The target was an archaeal ATP:cob(I)alamin adenosyltransferase.

Target sequence: MGDIDELNTKIGTLIALLEINKNEYAISIKGGNLKLKDALSSIQSDLFSIGADIASSANKAFMPKRRISREDVQRLESYADSMGHAFPALSSFVLPGGCVEAAAADEARAVARRAERSVVNAANSFKIENVEILAYMNRLSSVLFVAARFINNANGVKETPPDY

Starting minibinder sequence: MKLNKEQQAIFDKLAKKIKEYVEPRHGKKRANEVAELKLNALKEFIGEGTEEGFDKFKTSDKGDQVFYFFTADEIEEIKEVFKKNE

Co-folded model of the target and the binder:
Amino acid sequence: MGDIDELNTKIGTLIALLEINKNEYAISIKGGNLKLKDALSSIQSDLFSIGADIASSANKAFMPKRRISREDVQRLESYADSMGHAFPALSSFVLPGGCVEAAAADEARAVARRAERSVVNAANSFKIENVEILAYMNRLSSVLFVAARFINNANGVKETPPDY
Amino acid sequence: MKLNKEQQAIFDKLAKKIKEYVEPRHGKKRANEVAELKLNALKEFIGEGTEEGFDKFKTSDKGDQVFYFFTADEIEEIKEVFKKNE
């Protein structure tokens, strides 16, 4: 619960930075273009539903109106695919960061990985009936990864490989 | 690192997917190097090919950089090869 709420706040910070800097990024999906901030807002709504769904294993009053579906996972995959094609395939590992919005996306990504581990632990301790939650959390850090790279590329920011 | 035959086959499949993604932009030589770099990172974390080792790598920073162009079904297929019952 808390890790998902924290992740949602980090995504909110990223959206706020996009709005303050007046940066409009578009991703190409089936059916047209979508603003990056609107994709991120949709993810926030999904995370609220995920938190409620997980909480319902302890108290059915928390049962969400909408449960995450396979189509929601596929939507995340389409976001990652669209943004991933907008920058050159990586030729090395890269350090997180870049411009401020990319750094915020990478911060949210780190929190998403922790939230994914928390959901896996909850599934091991409590029966999570909706397996699509696991798939969703599995793909979300990838979406945030490509979002950071997508933003950096759009701003001409070079990413730094780690020391080896 | 000690991998069973099924695990080795999945590594070959992973290498192919990574090379196919990288080669159009960076050429065959670099695609081979990138695949080796990423798969060596995976081998470092999985120990004796356990589900726990795979999960730790998948949720690491390097995991994002290996798997960002994979689907959830592809990742689950890989994870199933590393599942073990004690």

All structures and effects described here came from computation, not from experiment.

Bearing the p.Lys62Tyr and p.Phe67Ile substitutions, the binder was predicted to bind far less strongly than the starting design, which remained the parent sequence. Both positions lay in helix 4 and kept their contacts: Tyr62 rested against target Phe93 as lysine had, and the Ile67 backbone still hydrogen-bonded to target Arg139. Among other shifts, binder Asp61 lost its salt bridge to target Arg109, but the contacts did not clearly explain so large a drop.

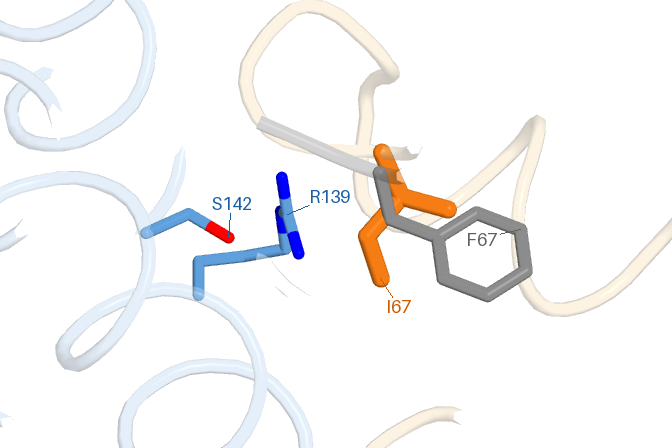
The p.Phe67Ile substitution, with the old side chain in gray, the new one in orange, and target Arg139 and Ser142 in blue. Each close-up shows one of several predicted models, with close polar atoms joined by dashes; a bond that most other predictions lack is treated as absent in the text.

When p.Tyr21Leu, p.His26Ser, p.Phe70Met and p.Ile75Glu were engineered into the binder, the target was predicted to find it a far looser partner than the parent sequence. In helix 1, Ser26 lost the histidine's contacts with target Ala89 and Ser91, while Leu21 left target Gly84 and Ala89 for His85. Met70 kept the backbone bond to target Arg139, and Glu75 replaced packing on target Asn138 and Arg139 with a hydrogen bond and a salt bridge. These polar gains may have been too small to offset the losses.

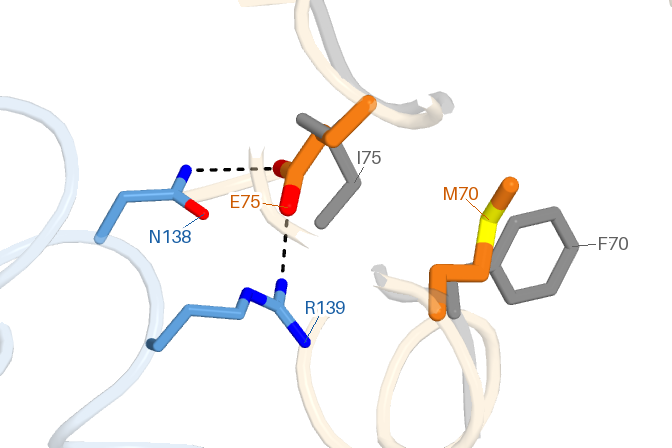
The p.Ile75Glu and p.Phe70Met substitutions beside target Asn138 and Arg139.

It was p.Thr59Ala and p.Tyr68Asn that were evaluated next, and modelled binding was far looser than with the parent sequence. Thr59, in helix 3, had packed against target Glu116 and Arg117 and bonded through its backbone to target Arg113 and Arg117. Alanine kept only the Arg113 bond. Asn68 still touched target Phe145 and Val146, but a small polar amide probably suited that hydrophobic surface less well than an aromatic ring.

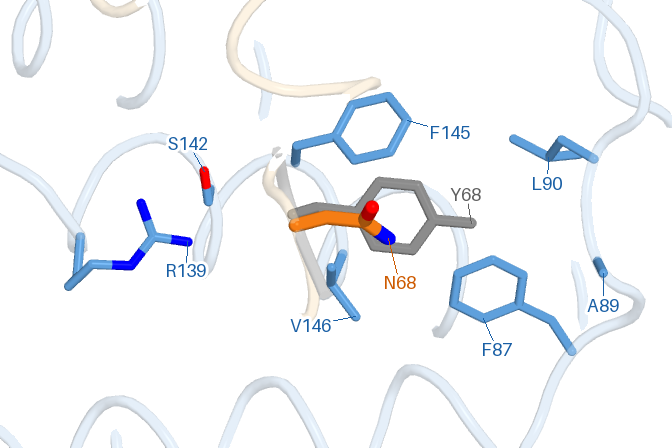
The p.Tyr68Asn substitution among target Phe87, Leu90, Phe145 and Val146.

With p.Val22Ala, p.Ser60Glu, p.Lys62Arg and p.Gln65His made in the parent sequence, binding was expected to be severely compromised. The design could not be placed reliably on the target, so its contacts were unknown. Binder Gln65 had lain against target Phe93 and Phe145 while hydrogen-bonding to the backbone of target Val94. A rigid histidine ring might not reproduce that fit, although any of the four substitutions could have contributed.

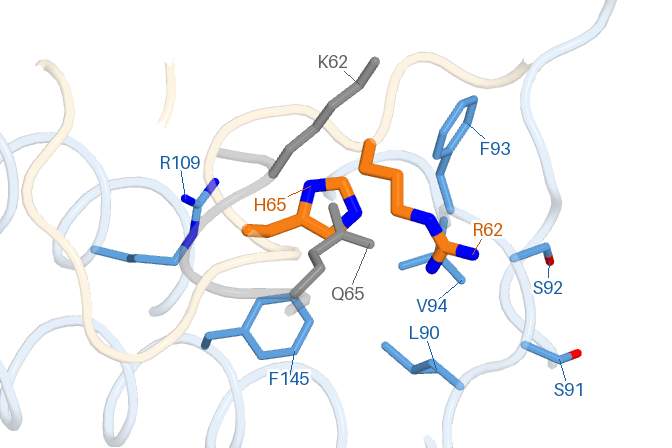
The p.Gln65His and p.Lys62Arg substitutions with target Phe93, Val94 and Phe145.

For p.Arg25Gly, p.Ser60Phe, p.Phe70Met and p.Asp73Leu, predicted affinity was sharply down from the parent sequence. No dependable complex emerged. Glycine removed the side chain that had rested on target Pro88 and may have destabilized helix 1, while leucine could not supply the charge that had paired binder Asp73 with target Arg70.

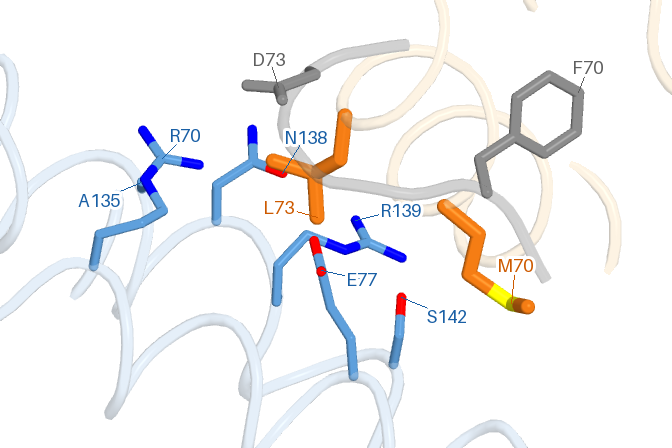
The p.Phe70Met and p.Asp73Leu substitutions, laid onto the parent's pose, near target Arg70, Glu77 and Arg139.

Bearing p.Thr59Asp and p.Phe67Trp, the binder was computed to bind less strongly than the parent sequence. Asp59 formed salt bridges with target Arg113 and Arg117, but gave up threonine's backbone bonds to them and its packing on target Glu116. Trp67 retained the backbone bond to target Arg139, while binder His26 and Arg30 each lost a contact with target Ser91. Complementary charge was not enough in this design, perhaps because salt bridges must repay the cost of displacing water.

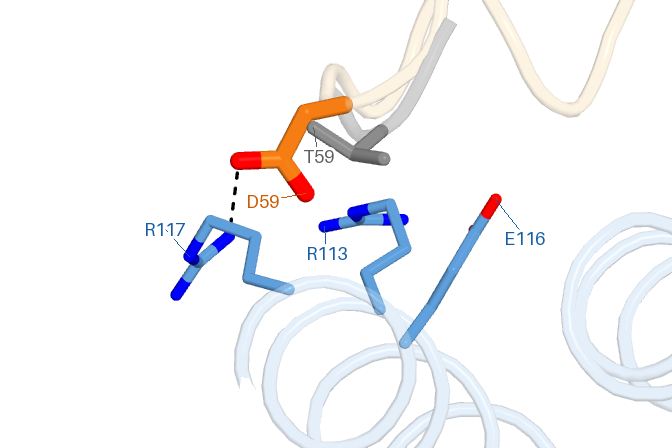
The p.Thr59Asp substitution beside target Arg113, Glu116 and Arg117.

Once p.Leu37His, p.Lys58Arg, p.Gln65Arg and p.Ala72Met were introduced, the target was expected to find the binder a much looser partner than the parent sequence. Its position on the target was uncertain. Binder Leu37 and Gln65 had both flanked target Phe93, and a polar ring and a long cation may have fitted poorly there. The changes at binder Lys58, formerly paired with target Glu116, and at binder Ala72 could not be judged separately.

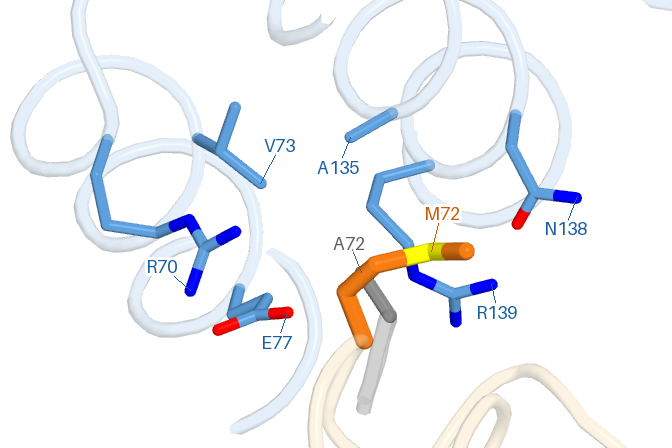
The p.Ala72Met substitution with target Val73, Glu77, Ala135 and Arg139.

It was p.Leu37Glu, p.Asp64Asn, p.Gln65Thr and p.Ala72Gly that came next, giving far looser predicted binding than the parent sequence. Without a trustworthy pose, only the old contacts offered clues. Binder Asp64 had formed salt bridges with target Arg109 and Arg113, which neutral asparagine could not do. The design also put a charge and a shorter side chain at two positions that had packed against target Phe93.

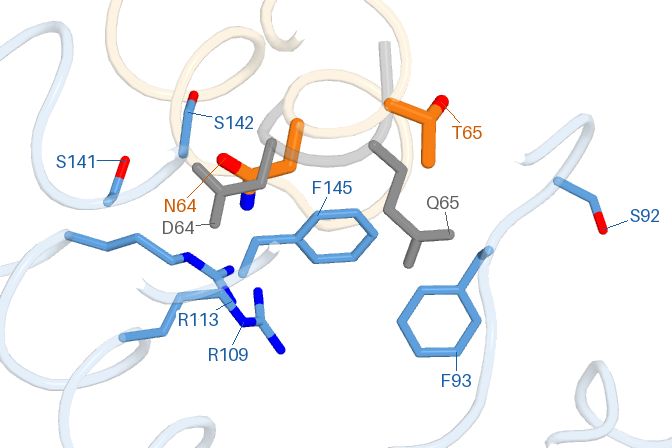
The p.Asp64Asn and p.Gln65Thr substitutions with target Phe93, Arg109, Arg113 and Phe145.

When p.Tyr21His, p.Lys62Gln, p.Val66Leu and p.Ala72Ile were made, predicted binding improved, and this design became the parent sequence. In helix 5, Ala72 had packed only against target Arg139. Isoleucine also reached target Val73, Glu77, Ala135 and Asn138, keeping the backbone bond to Glu77. Filling that space with a branched hydrophobic side chain was a plausible source of the gain, though it was not tested alone. His21 lost the bond to target Gly84, Gln62 stayed on target Phe93, and Leu66 made no lasting contact.

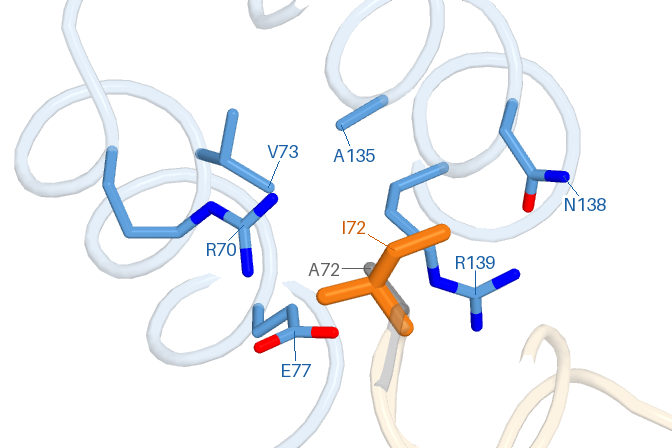
The p.Ala72Ile substitution among target Val73, Glu77, Ala135, Asn138 and Arg139.

For p.His21Tyr, p.Arg25Gln, p.Ile46Val and p.Gln62Glu, computed affinity was up, and all four passed into the parent sequence. Gln25 preserved arginine's packing on target Pro88 and added a hydrogen bond to the backbone of target Ala89, a natural role for an amide beside a loop. Binder Tyr68 also gained a bond to the backbone of target Leu90, and these two bonds may have accounted for the improvement. Tyr21 and Glu62 maintained contact with target Ala89 and Phe93 respectively, while position 46 had no steady partner before or after.

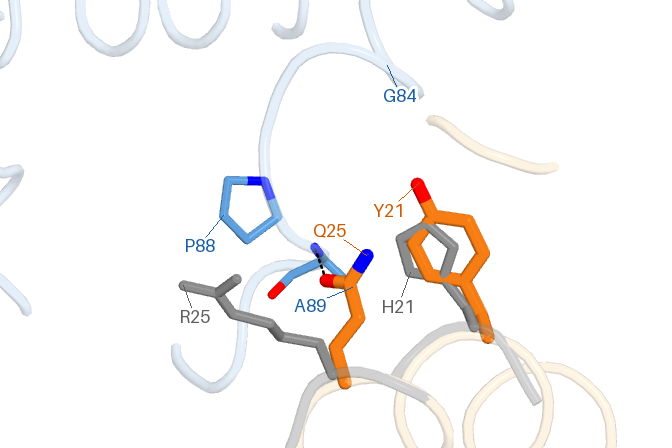
The p.Arg25Gln and p.His21Tyr substitutions beside target Gly84, Pro88 and Ala89.

Bearing p.Val22Ile, p.Leu37Gln, p.Tyr68Phe and p.Ile72Gly, the binder was predicted to bind far less strongly than the parent sequence. Gly72 lost all of isoleucine's packing, and Gln37 merely grazed target Phe93, where leucine had packed. Phe68 retained the hydrophobic contacts but, lacking a hydroxyl, lost the bond to target Leu90. Position 22 remained marginal. Several losses probably added together.

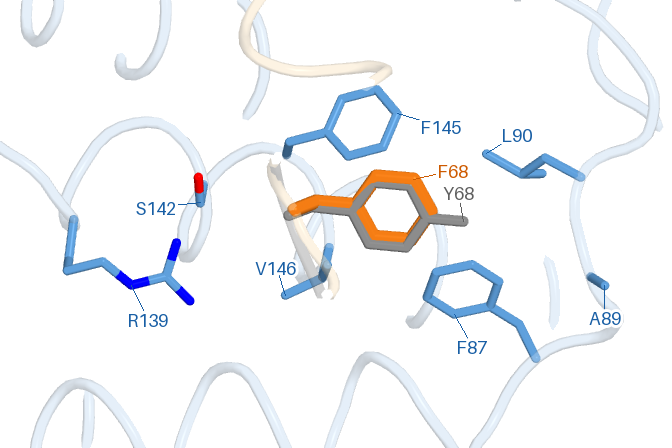
The p.Tyr68Phe substitution among target Phe87, Leu90, Phe145 and Val146.

With p.Arg30Lys, p.Ser60Tyr, p.Phe67Val and p.Ile75Phe engineered in, the binder was modelled as a far looser partner than the parent sequence. No reliable binding arrangement was found. Binder Arg30 had rested on target Ser91 and binder Ile75 on target Arg139, while loop residue Ser60 had only brushed target Arg113. The two new aromatic rings may have been hard to accommodate, but the cause remained unresolved.

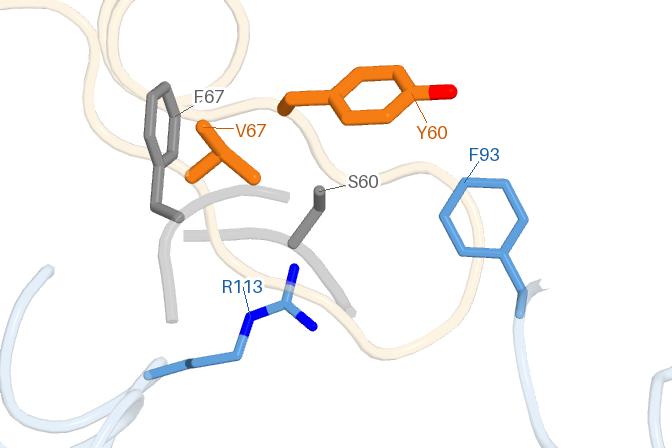
The p.Phe67Val and p.Ser60Tyr substitutions with target Phe93 and Arg113.

It was p.Val34Asn and p.Glu76Leu that were evaluated next, and the result was a tighter predicted binder that became the parent sequence. In helix 2, Asn34 kept valine's packing on target Ser91 and added a hydrogen bond to the backbone of target Ser92. Binder Val22 and Arg30 also gained contacts with Ser91. Leu76 gave up a salt bridge to target Arg70, so a firmer hold on the target loop seemed the likelier explanation, although neither substitution was tested alone.

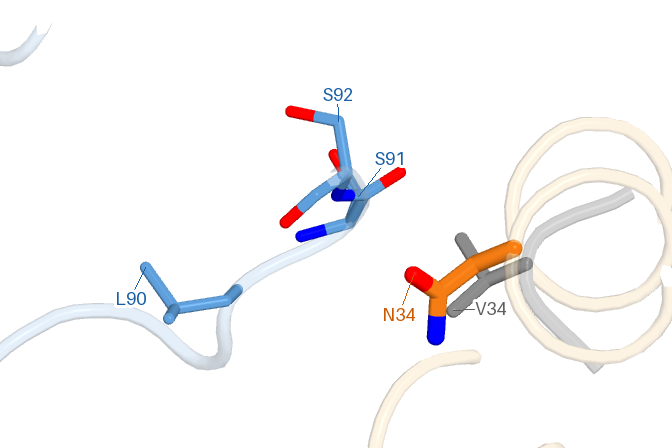
The p.Val34Asn substitution beside target Leu90, Ser91 and Ser92.

When p.Asn34Ile and p.Gln65Glu were made in the parent sequence, binding was expected to be badly compromised. Ile34 lost the bond to target Ser92 and scarcely reached the loop, while binder Val22 and His26 ceased packing on target Ser91. Glu65 retained glutamine's contacts, but holding a negative charge against target Phe93 and Phe145 may have carried a desolvation penalty.

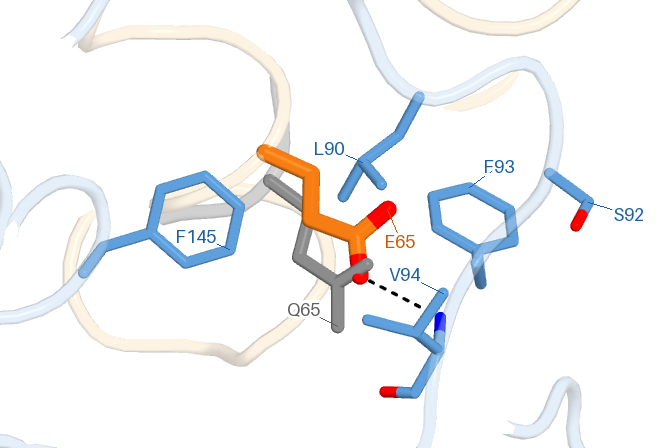
The p.Gln65Glu substitution with target Phe93, Val94 and Phe145.

For p.Tyr21Phe, p.Leu37Lys, p.Lys38Tyr and p.Phe70Tyr, predicted affinity fell far below that of the parent sequence. The modelled complex was too uncertain to interpret. Leu37 and Lys38 of binder helix 2 had both lain against target Phe93, and a charge at one position and a bulky ring at the other may have disrupted that fit. The other substitutions only removed or added a hydroxyl, but could not be ruled out.

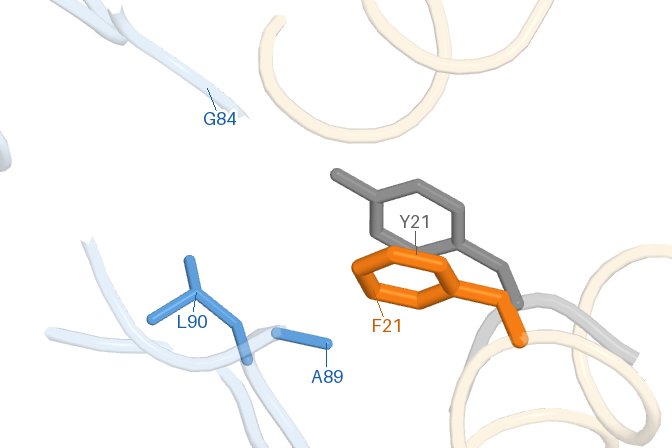
The p.Tyr21Phe substitution, laid onto the parent's pose, near target Gly84, Ala89 and Leu90.

Bearing p.Lys38Tyr, p.Ser60Leu, p.Tyr68Phe and p.Ile72Leu, the binder was computed to bind far less strongly than the parent sequence. It too lacked a convincing pose. Phe68 had no hydroxyl to offer target Leu90, Leu72 altered the branching that had fitted near target Val73 and Ala135, and Tyr38 replaced a flexible chain lying along target Ser92 and Phe93. Any of these, or Leu60, might have mattered.

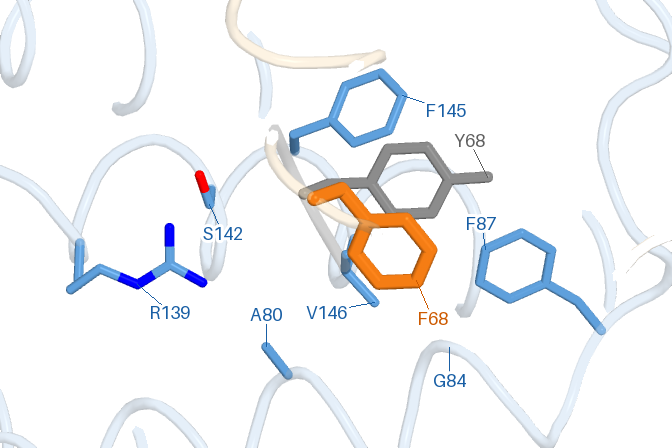
The p.Tyr68Phe substitution with target Phe87, Ser142, Phe145 and Val146.

The best design overall was therefore the parent sequence that arose with p.Val34Asn and p.Glu76Leu. It also carried p.Arg25Gln, p.Ile46Val, p.Lys62Glu, p.Val66Leu and p.Ala72Ile relative to the start. Its interface was modelled with confidence, and its predicted binding was far better than that of the starting design.

Final sequence: MKLNKEQQAIFDKLAKKIKEYVEPQHGKKRANENAELKLNALKEFVGEGTEEGFDKFKTSDEGDQLFYFFTIDEILEIKEVFKKNE

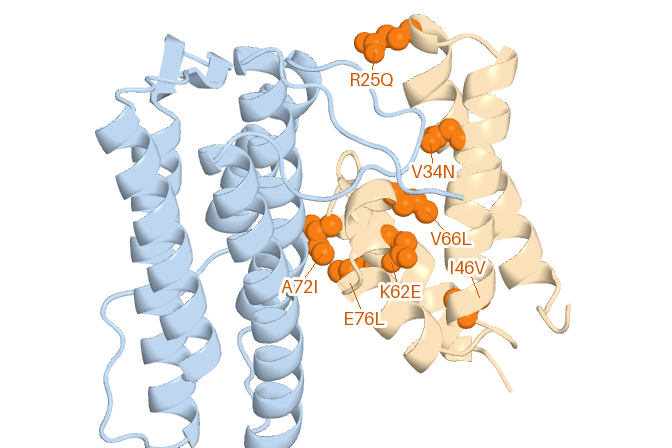
The whole final complex, with the target in pale blue, the binder in pale orange and the side chains that differ from the start as orange spheres.

Taken together, the predictions favored a binder that hydrogen-bonded to the target loop from Pro88 to Val94, using neutral amides at binder positions 25, 34 and 65, along with His26, Arg30 and the Tyr68 hydroxyl. They favored hydrophobic packing as well: binder Leu37 against target Phe93, the binder Tyr68 ring against target Phe87, Leu90, Phe145 and Val146, and binder Ile72 against target Val73 and Ala135. The target's charged patch of Arg109, Arg113, Glu116 and Arg117 was met by binder Lys58, Thr59, Asp61 and Asp64, and target Arg139 by the binder backbone at positions 67 and 70.

The predictions disfavored designs that put polar or charged residues at binder position 37, replaced Gln65, Phe67 or Tyr68, enlarged Ser60, reduced position 72 to glycine, or traded packing for new salt bridges at 59 or 75. Because every design combined substitutions, these preferences were inferences from groups of changes. The common thread was that predicted binding benefited from close packing and hydrogen bonds to the target's loop backbone.